A glutamate on a helix, surrounded by a mix of nonpolar and charged side chains, is the landmark of the site considered here. The target is a Frankiaceae AbiEii toxin, the nucleotidyl transferase of a type IV toxin-antitoxin system, or possibly one domain of it. The binder is a nanobody.

Target sequence: MRRFELRGLLRRLADHHVNYVIVGGVGARLQGAPNITDDLDVVPEPTPENLSRLAAALSGPATTKKAVDSTEYVAHPVVEPAEFYEDYMAMYITSAGALDVLIELPGVGPYDALMREARSYELPDHGLTIHVASLEHIIRSKETAGRSKDFLVLPSLYEAATHLAEQGDSYELDGAALRVDGPPAGSDEDR

Starting nanobody: QVQLQESGGGLVQAGGSLRLSCAASGSISLKYFMDWDRQAPGKQRELVATISPFGVIKYADSVKGRFTISRDNAKNTVYLQMNSLKPEDTAVYYCNARRLTLDGGEDNYWGQGTQVTVSS

The predicted pose of the binder on its target:
Amino acid sequence: MRRFELRGLLRRLADHHVNYVIVGGVGARLQGAPNITDDLDVVPEPTPENLSRLAAALSGPATTKKAVDSTEYVAHPVVEPAEFYEDYMAMYITSAGALDVLIELPGVGPYDALMREARSYELPDHGLTIHVASLEHIIRSKETAGRSKDFLVLPSLYEAATHLAEQGDSYELDGAALRVDGPPAGSDEDR
Amino acid sequence: QVQLQESGGGLVQAGGSLRLSCAASGSISLKYFMDWDRQAPGKQRELVATISPFGVIKYADSVKGRFTISRDNAKNTVYLQMNSLKPEDTAVYYCNARRLTLDGGEDNYWGQGTQVTVSS
């Protein structure tokens, strides 16, 4: 089984200068939620230039894409920016793992809406900063989607939201140590 | 464990407005969906509006555009603003606090209801 390599995916996006916000399970995990996930969900800045850079980052001889109306991924070595608009989510598997692209997050909106409350994390590697949607936005997206699997995880996400500022500004995910730039919120929040 | 008390019902002419309130005995923030349901004579109880812990709102199709749900967590109170009322809106309206559980179930706490009557 291919290992999910969060650092590899983030390095590839950085090497292609992609602007994006992390959402979904990885975004929740980085903020202390106990979610287990095998993919990276991102909302890119929707400029033509940035979407071309994202498409280039996703392209490769090992890349596959989930076909519409299918549970199977098929060979897809060349990714084009227009694909990101064909459905509400475009789903890819790369040599570094699974990456899903959404132009907007349900119940919240596109890149600019997410960035208003996004938290910045500095990777251990020098010079890399990532932006993660607020836990509030991630929760709202699940409340909006309302699928049975979303409702199963919501209680734990509500707990994580109440404890975020009290658990410090560093988290580990799949062996990566990440830190939040700047101090967390005050200690008078519910535990 | 939370107790709910509805108020604001009454008799109103078609086209009129009413505002229902639901006061909770304890904190409703962060964990409770707050629902308004209604039950007309001879019919089953139906969901009218819901607001999630993080503010996602959903309405029944029959009231969309006419009713507005809101919550004030500082006052532990939920409101239902009902505009452009129709005789079909006549029912007992119930407030419900609903908490999702980790096993996929729900805890529900119901108020006693308030009568809304819309005359033609």

Nothing here was measured: all structures and outcomes are computed predictions. Numbering runs sequentially along each chain and follows no antibody scheme.

The glutamate is target E143. In the starting model, nanobody CDR2 lies against it and its neighbors, while CDR3 reaches target F151, L154 and P155. Mutations are always in the nanobody, and each variant is compared with its parent, the best design up to that point.

## Variant 1: position 52

The mutation is S to D at position 52 in CDR2, where serine hydrogen-bonds to and rests against target E143. The predicted effect on affinity is a large decline from the parent. The variant has no reliable pose. Aspartate probably replaces a hydrogen-bond donor with a charge that repels the glutamate.

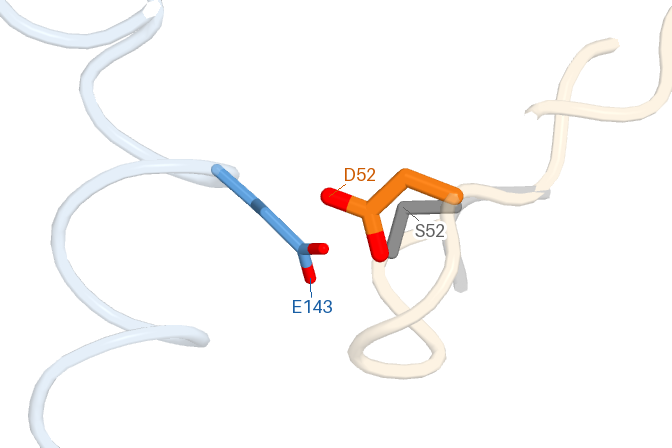
S to D at position 52, laid onto the parent's pose near target E143, with the old side chain gray, the new one orange and target residues blue. In every panel, a dashed line is a polar contact in that particular model; the text goes by what most predictions agree on, which may be fewer bonds.

## Variant 2: positions 30, 53 and 98

This variant combines L to I at position 30, P to Y at 53 and R to E at 98. L30 in CDR1 grazes target Y158 and T162, P53 in CDR2 lies against Y158, and R98 in CDR3 has no lasting contact. Together the mutations likely loosen binding. The model cannot place the nanobody with confidence, and no single mutation can be blamed.

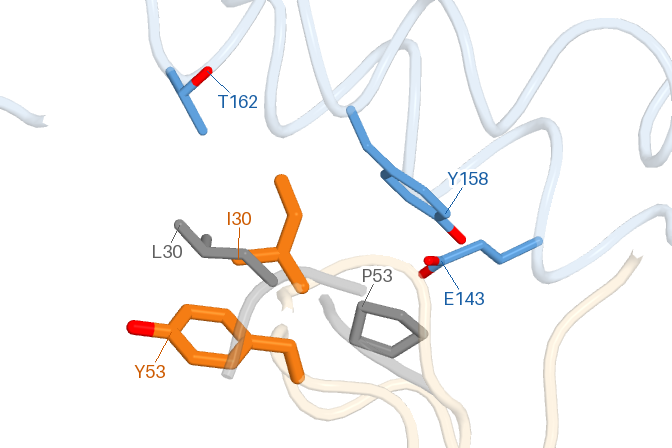
L to I at 30 and P to Y at 53, laid onto the parent's pose, with target E143, Y158 and T162.

## Variant 3: position 53

Here P to F at position 53 replaces the proline resting on target Y158. Versus the parent, this is probably an equally good binder. F53 makes no steady contact, but nanobody L30 now meets Y158 and F33 meets target E143. Meanwhile, S52 loses its packing against E143, and F54 its backbone hydrogen bond to it. These shifts may cancel out, and the parent is retained.

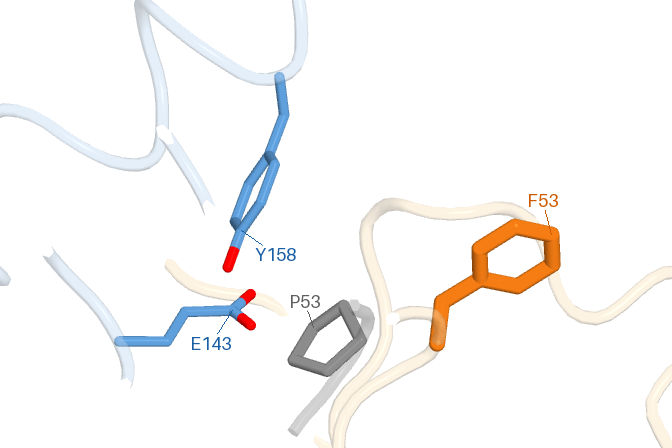
P to F at position 53, with target E143 and Y158.

## Variant 4: positions 30, 56 and 58

The mutations are L to I at position 30, V to T at 56 and K to N at 58. L30 is peripheral. In CDR2, V56 sits against target R140, E143 and T144, and K58 hydrogen-bonds to the T144 backbone. The prediction flags a possible large loss of affinity. No dependable pose emerges. Threonine makes a packing surface more polar, and asparagine may be too short to reach T144, but their effects cannot be separated.

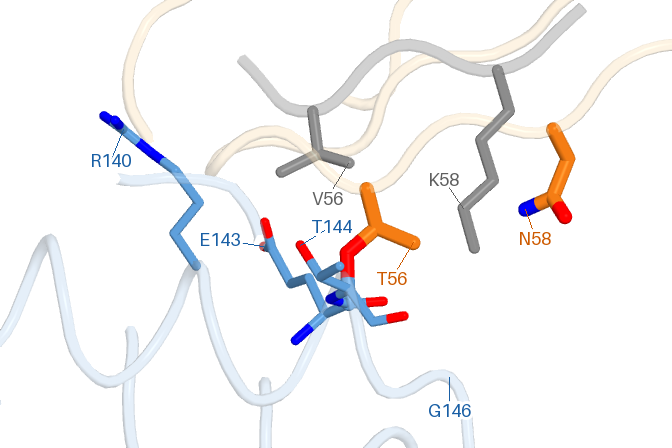
V to T at 56 and K to N at 58, with target R140, E143, T144 and G146.

## Variant 5: position 53

P to L at position 53 exchanges the proline beside target Y158 for a branched side chain. The mutation is predicted to compromise affinity severely. The binding pose is uncertain. Proline may help shape the loop, yet the larger phenylalanine is tolerated, so neither bulk nor loss of proline is a sufficient explanation.

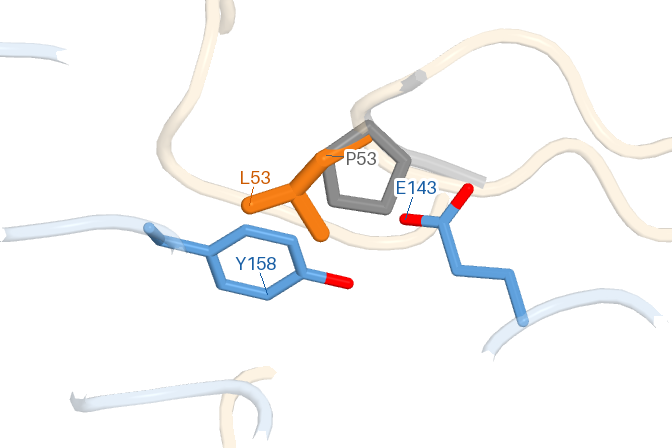
P to L at position 53, laid onto the parent's pose, with target E143 and Y158.

## Variant 6: position 104

G to Y at position 104 alters a CDR3 glycine that only brushes target L152. The computed binding verdict is unfavorable. The nanobody has no convincing placement. Tyrosine may crowd the interface edge, or the loop may need glycine's flexibility.

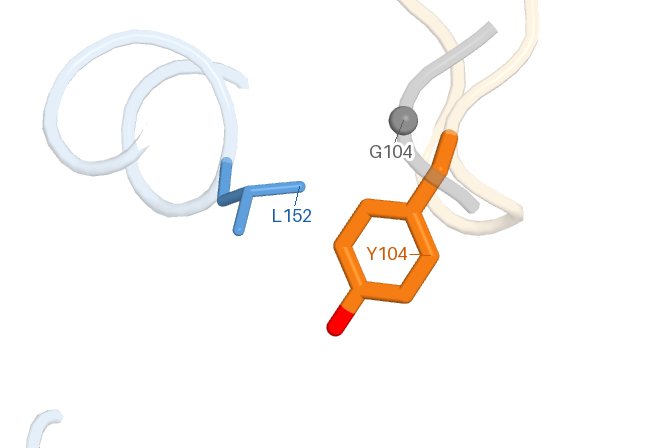
G to Y at position 104, with target L152.

## Variant 7: positions 31, 54 and 58

This variant carries K to R at position 31, F to H at 54 and K to R at 58. K31 makes no regular contact, and K58 bonds to the target T144 backbone. F54 nestles against target E136, I139 and Y158, with backbone hydrogen bonds to R140 and E143. Predicted affinity falls far below the parent's. The pose is unresolved. Histidine is smaller and more polar than phenylalanine and may fill this site poorly, although the arginines could also contribute.

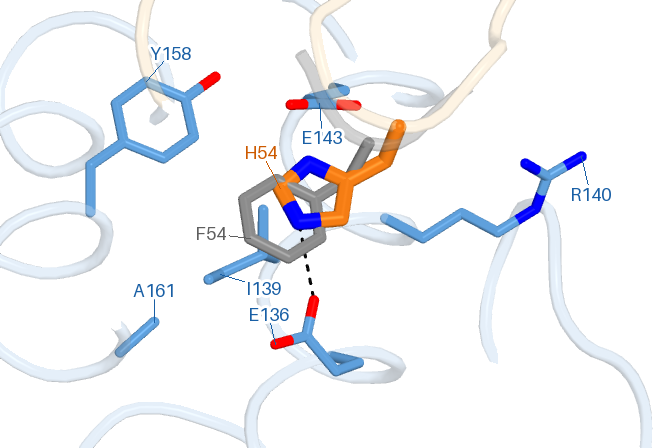
F to H at position 54, with target E136, I139, R140, E143, Y158 and A161.

## Variant 8: positions 30, 100 and 102

The mutations are L to F at position 30, L to Q at 100 and L to I at 102. L30 skims target Y158 and T162. In CDR3, L100 covers target F151, L154 and P155, and L102 leans on P155. The combination likely makes a much looser binder. No trustworthy complex is obtained. A polar glutamine on this nonpolar patch is a plausible cause, though it is not tested alone.

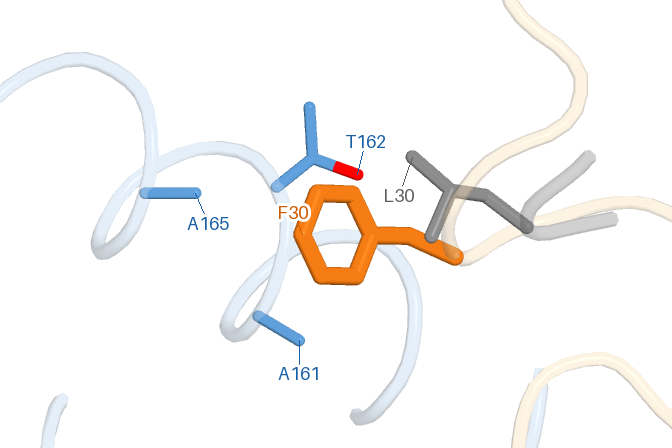
L to F at position 30, with target A161, T162 and A165.

## Variant 9: positions 33, 52 and 100

Here F to L at position 33 joins S to N at 52 and L to R at 100. F33 in CDR1 lightly touches target F151 and Y158, S52 bonds to E143, and L100 occupies the nonpolar patch. This is probably a far weaker binder than the parent. Its placement is unreliable. Asparagine may fit poorly beside E143, and arginine brings charge to a hydrophobic surface, but the loss belongs to the whole set.

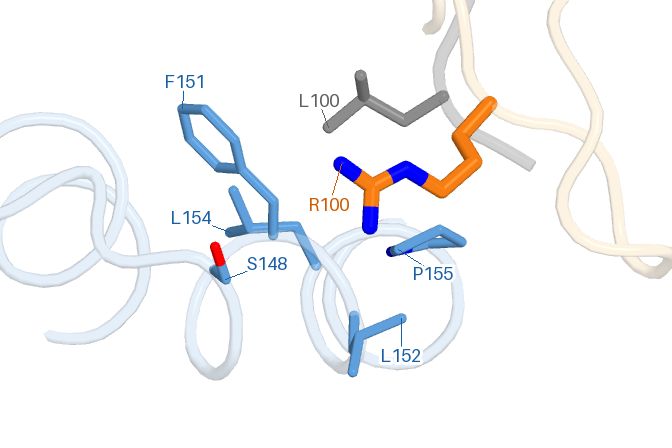
L to R at position 100, laid onto the parent's pose, with target S148, F151, L152, L154 and P155.

## Variant 10: position 54

F to L at position 54 replaces the ring lying among target E136, I139 and Y158. The model flags a possible major loss of affinity. It finds no secure pose. Because leucine is also hydrophobic, the site appears to need the size and flat shape of the phenyl ring as well.

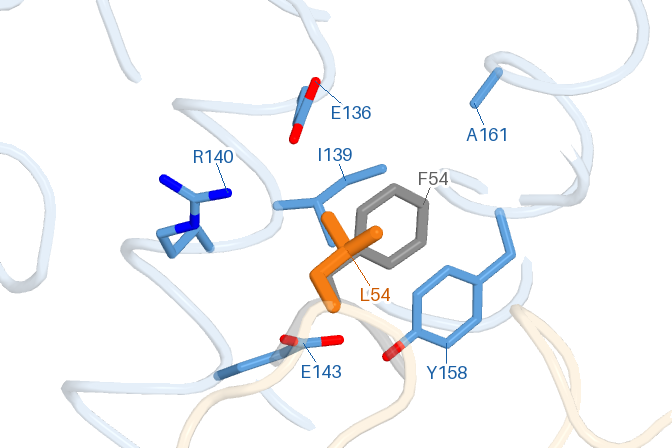
F to L at position 54, with target E136, I139, R140, E143, Y158 and A161.

## Variant 11: position 102

L to R at position 102 changes the leucine that leans on target P155. The mutation is predicted to boost affinity. R102 forms a salt bridge with target E159, and its long, positively charged side chain likely exploits a partner that leucine leaves unused. This variant becomes the parent.

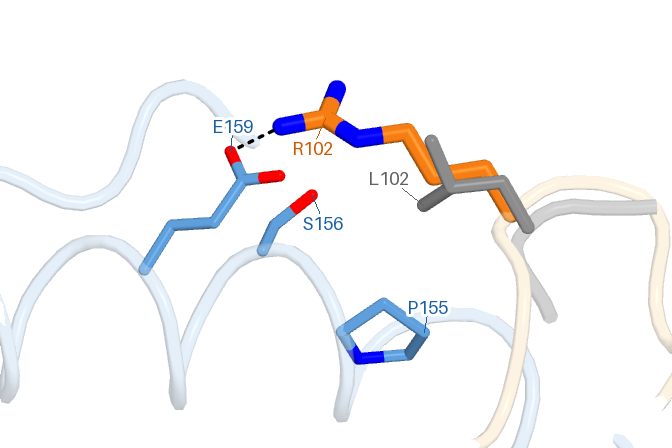
L to R at position 102, with target P155, S156 and E159.

## Variant 12: positions 54, 55 and 102

The mutations are F to E at position 54, G to D at 55 and R to Y at 102. F54 lies against target E136, I139, E143 and Y158, G55 grazes R140 and E143, and R102 pairs with E159. The predicted verdict on binding is strongly unfavorable. No pose is well supported. Added negative charge near target glutamates, loss of the phenyl ring and loss of the salt bridge may all contribute.

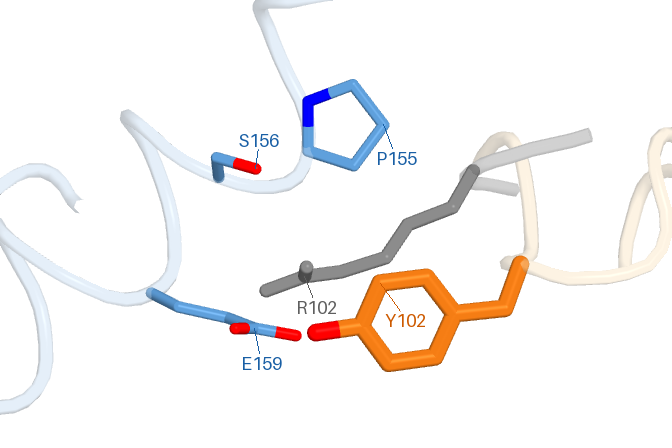
R to Y at position 102, laid onto the parent's pose, with target P155, S156 and E159.

## Variant 13: position 102

R to I at position 102 replaces the arginine paired with target E159. Computed affinity declines from the parent. I102 rests on target P155, as the original leucine does, and nanobody F33 loses its packing against target Y158. Nonpolar contact here apparently does not make up for the salt bridge.

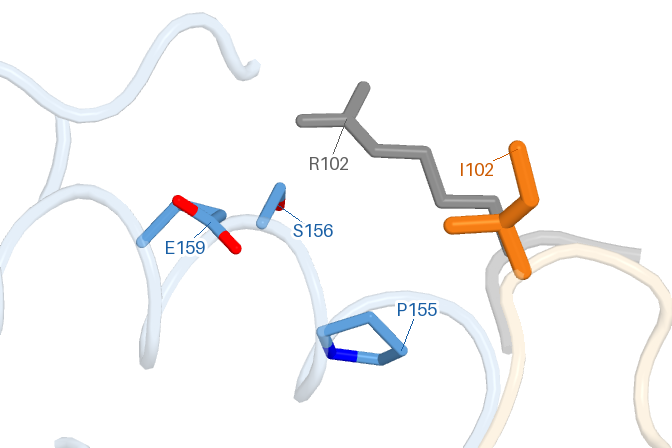
R to I at position 102, with target P155, S156 and E159.

## Variant 14: positions 52, 101 and 102

This variant combines S to G at position 52, T to S at 101 and R to M at 102. S52 bonds to target E143, T101 just reaches P155, and R102 pairs with E159. These mutations likely loosen binding greatly. The complex cannot be modelled reliably. Glycine lacks the hydroxyl and methionine the charge, so polar anchors in both loops are presumably lost together.

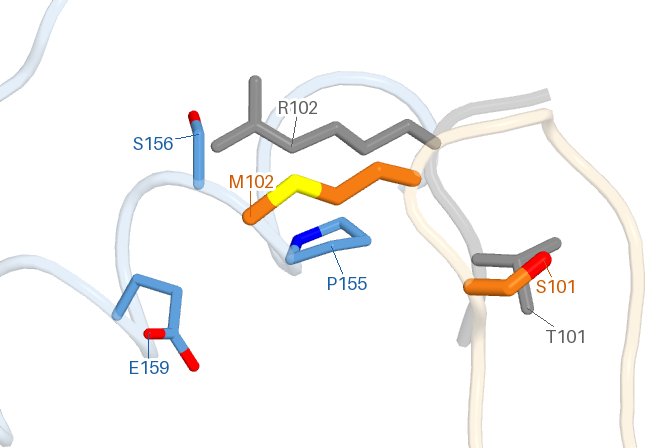
R to M at 102 and T to S at 101, with target P155, S156 and E159.

## Variant 15: positions 53, 54 and 102

The mutations are P to L at position 53, F to W at 54 and R to K at 102. P53 and F54 both contact target Y158, and R102 binds E159. Versus the parent, this is probably a much weaker binder. Its pose remains undetermined. Leucine at 53 is already damaging alone in the starting design, so little can be concluded about tryptophan or lysine.

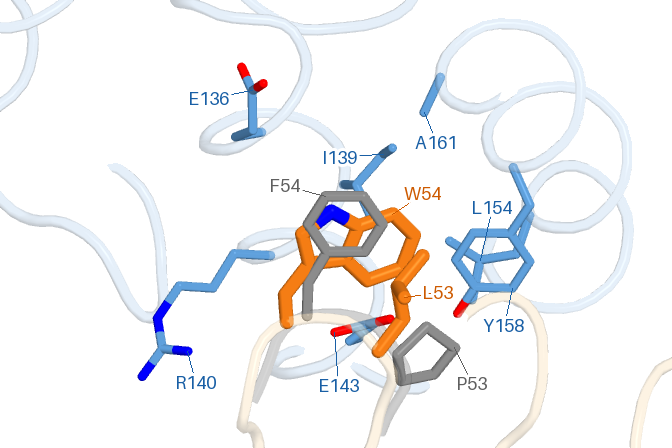
F to W at 54 and P to L at 53, laid onto the parent's pose, with target E136, I139, R140, E143, L154, Y158 and A161.

## Variant 16: positions 30, 55 and 99

Here L to G at position 30 accompanies G to S at 55 and R to L at 99. L30 skims target Y158, A161 and T162, G55 skims R140 and E143, and R99 in CDR3 has no persistent contact. The prediction flags a possible affinity gain. G30 still brushes Y158, S55 remains marginal and L99 makes no steady contact, while R102 gains packing against target P155. The loops may settle differently, but the contacts single out no mutation. All three are kept.

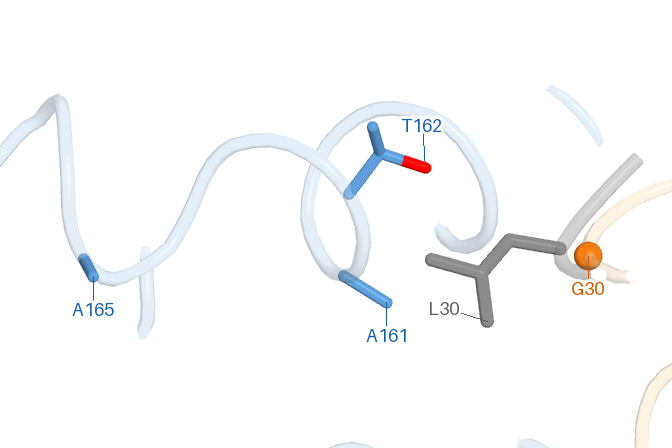
L to G at position 30, with target A161, T162 and A165.

## Final design

Variant 16 is the best design overall, with predicted binding far better than that of the start and a moderately confident interface. It carries L to G at position 30, G to S at 55, R to L at 99 and L to R at 102.

Final nanobody: QVQLQESGGGLVQAGGSLRLSCAASGSISGKYFMDWDRQAPGKQRELVATISPFSVIKYADSVKGRFTISRDNAKNTVYLQMNSLKPEDTAVYYCNARLLTRDGGEDNYWGQGTQVTVSS

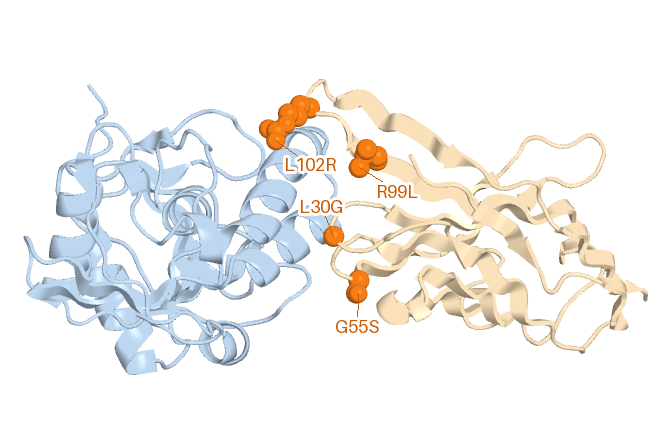
The whole final complex, with the target pale blue, the nanobody pale orange and side chains that differ from the start as orange spheres.

The predictions favor a CDR2 fitted closely around target E143. This means a small hydrogen-bond donor, serine, at nanobody position 52, and phenylalanine at 54 against target E136, I139, E143 and Y158. Proline at 53 contacts Y158, although phenylalanine is tolerated. Valine at 56, against target R140 and E143, and lysine at 58, reaching the T144 backbone, also appear worth keeping, though neither is mutated alone.

In CDR3, the models favor arginine at 102, which pairs with target E159 and lies along P155 and S156. Leucine at 100 suits target F151 and L154, and polar replacements fare badly, albeit only in combinations. The clearest substitutions to avoid, each predicted to weaken binding on its own, are aspartate at 52, leucine at 53 or 54, isoleucine in place of arginine at 102, and tyrosine at 104.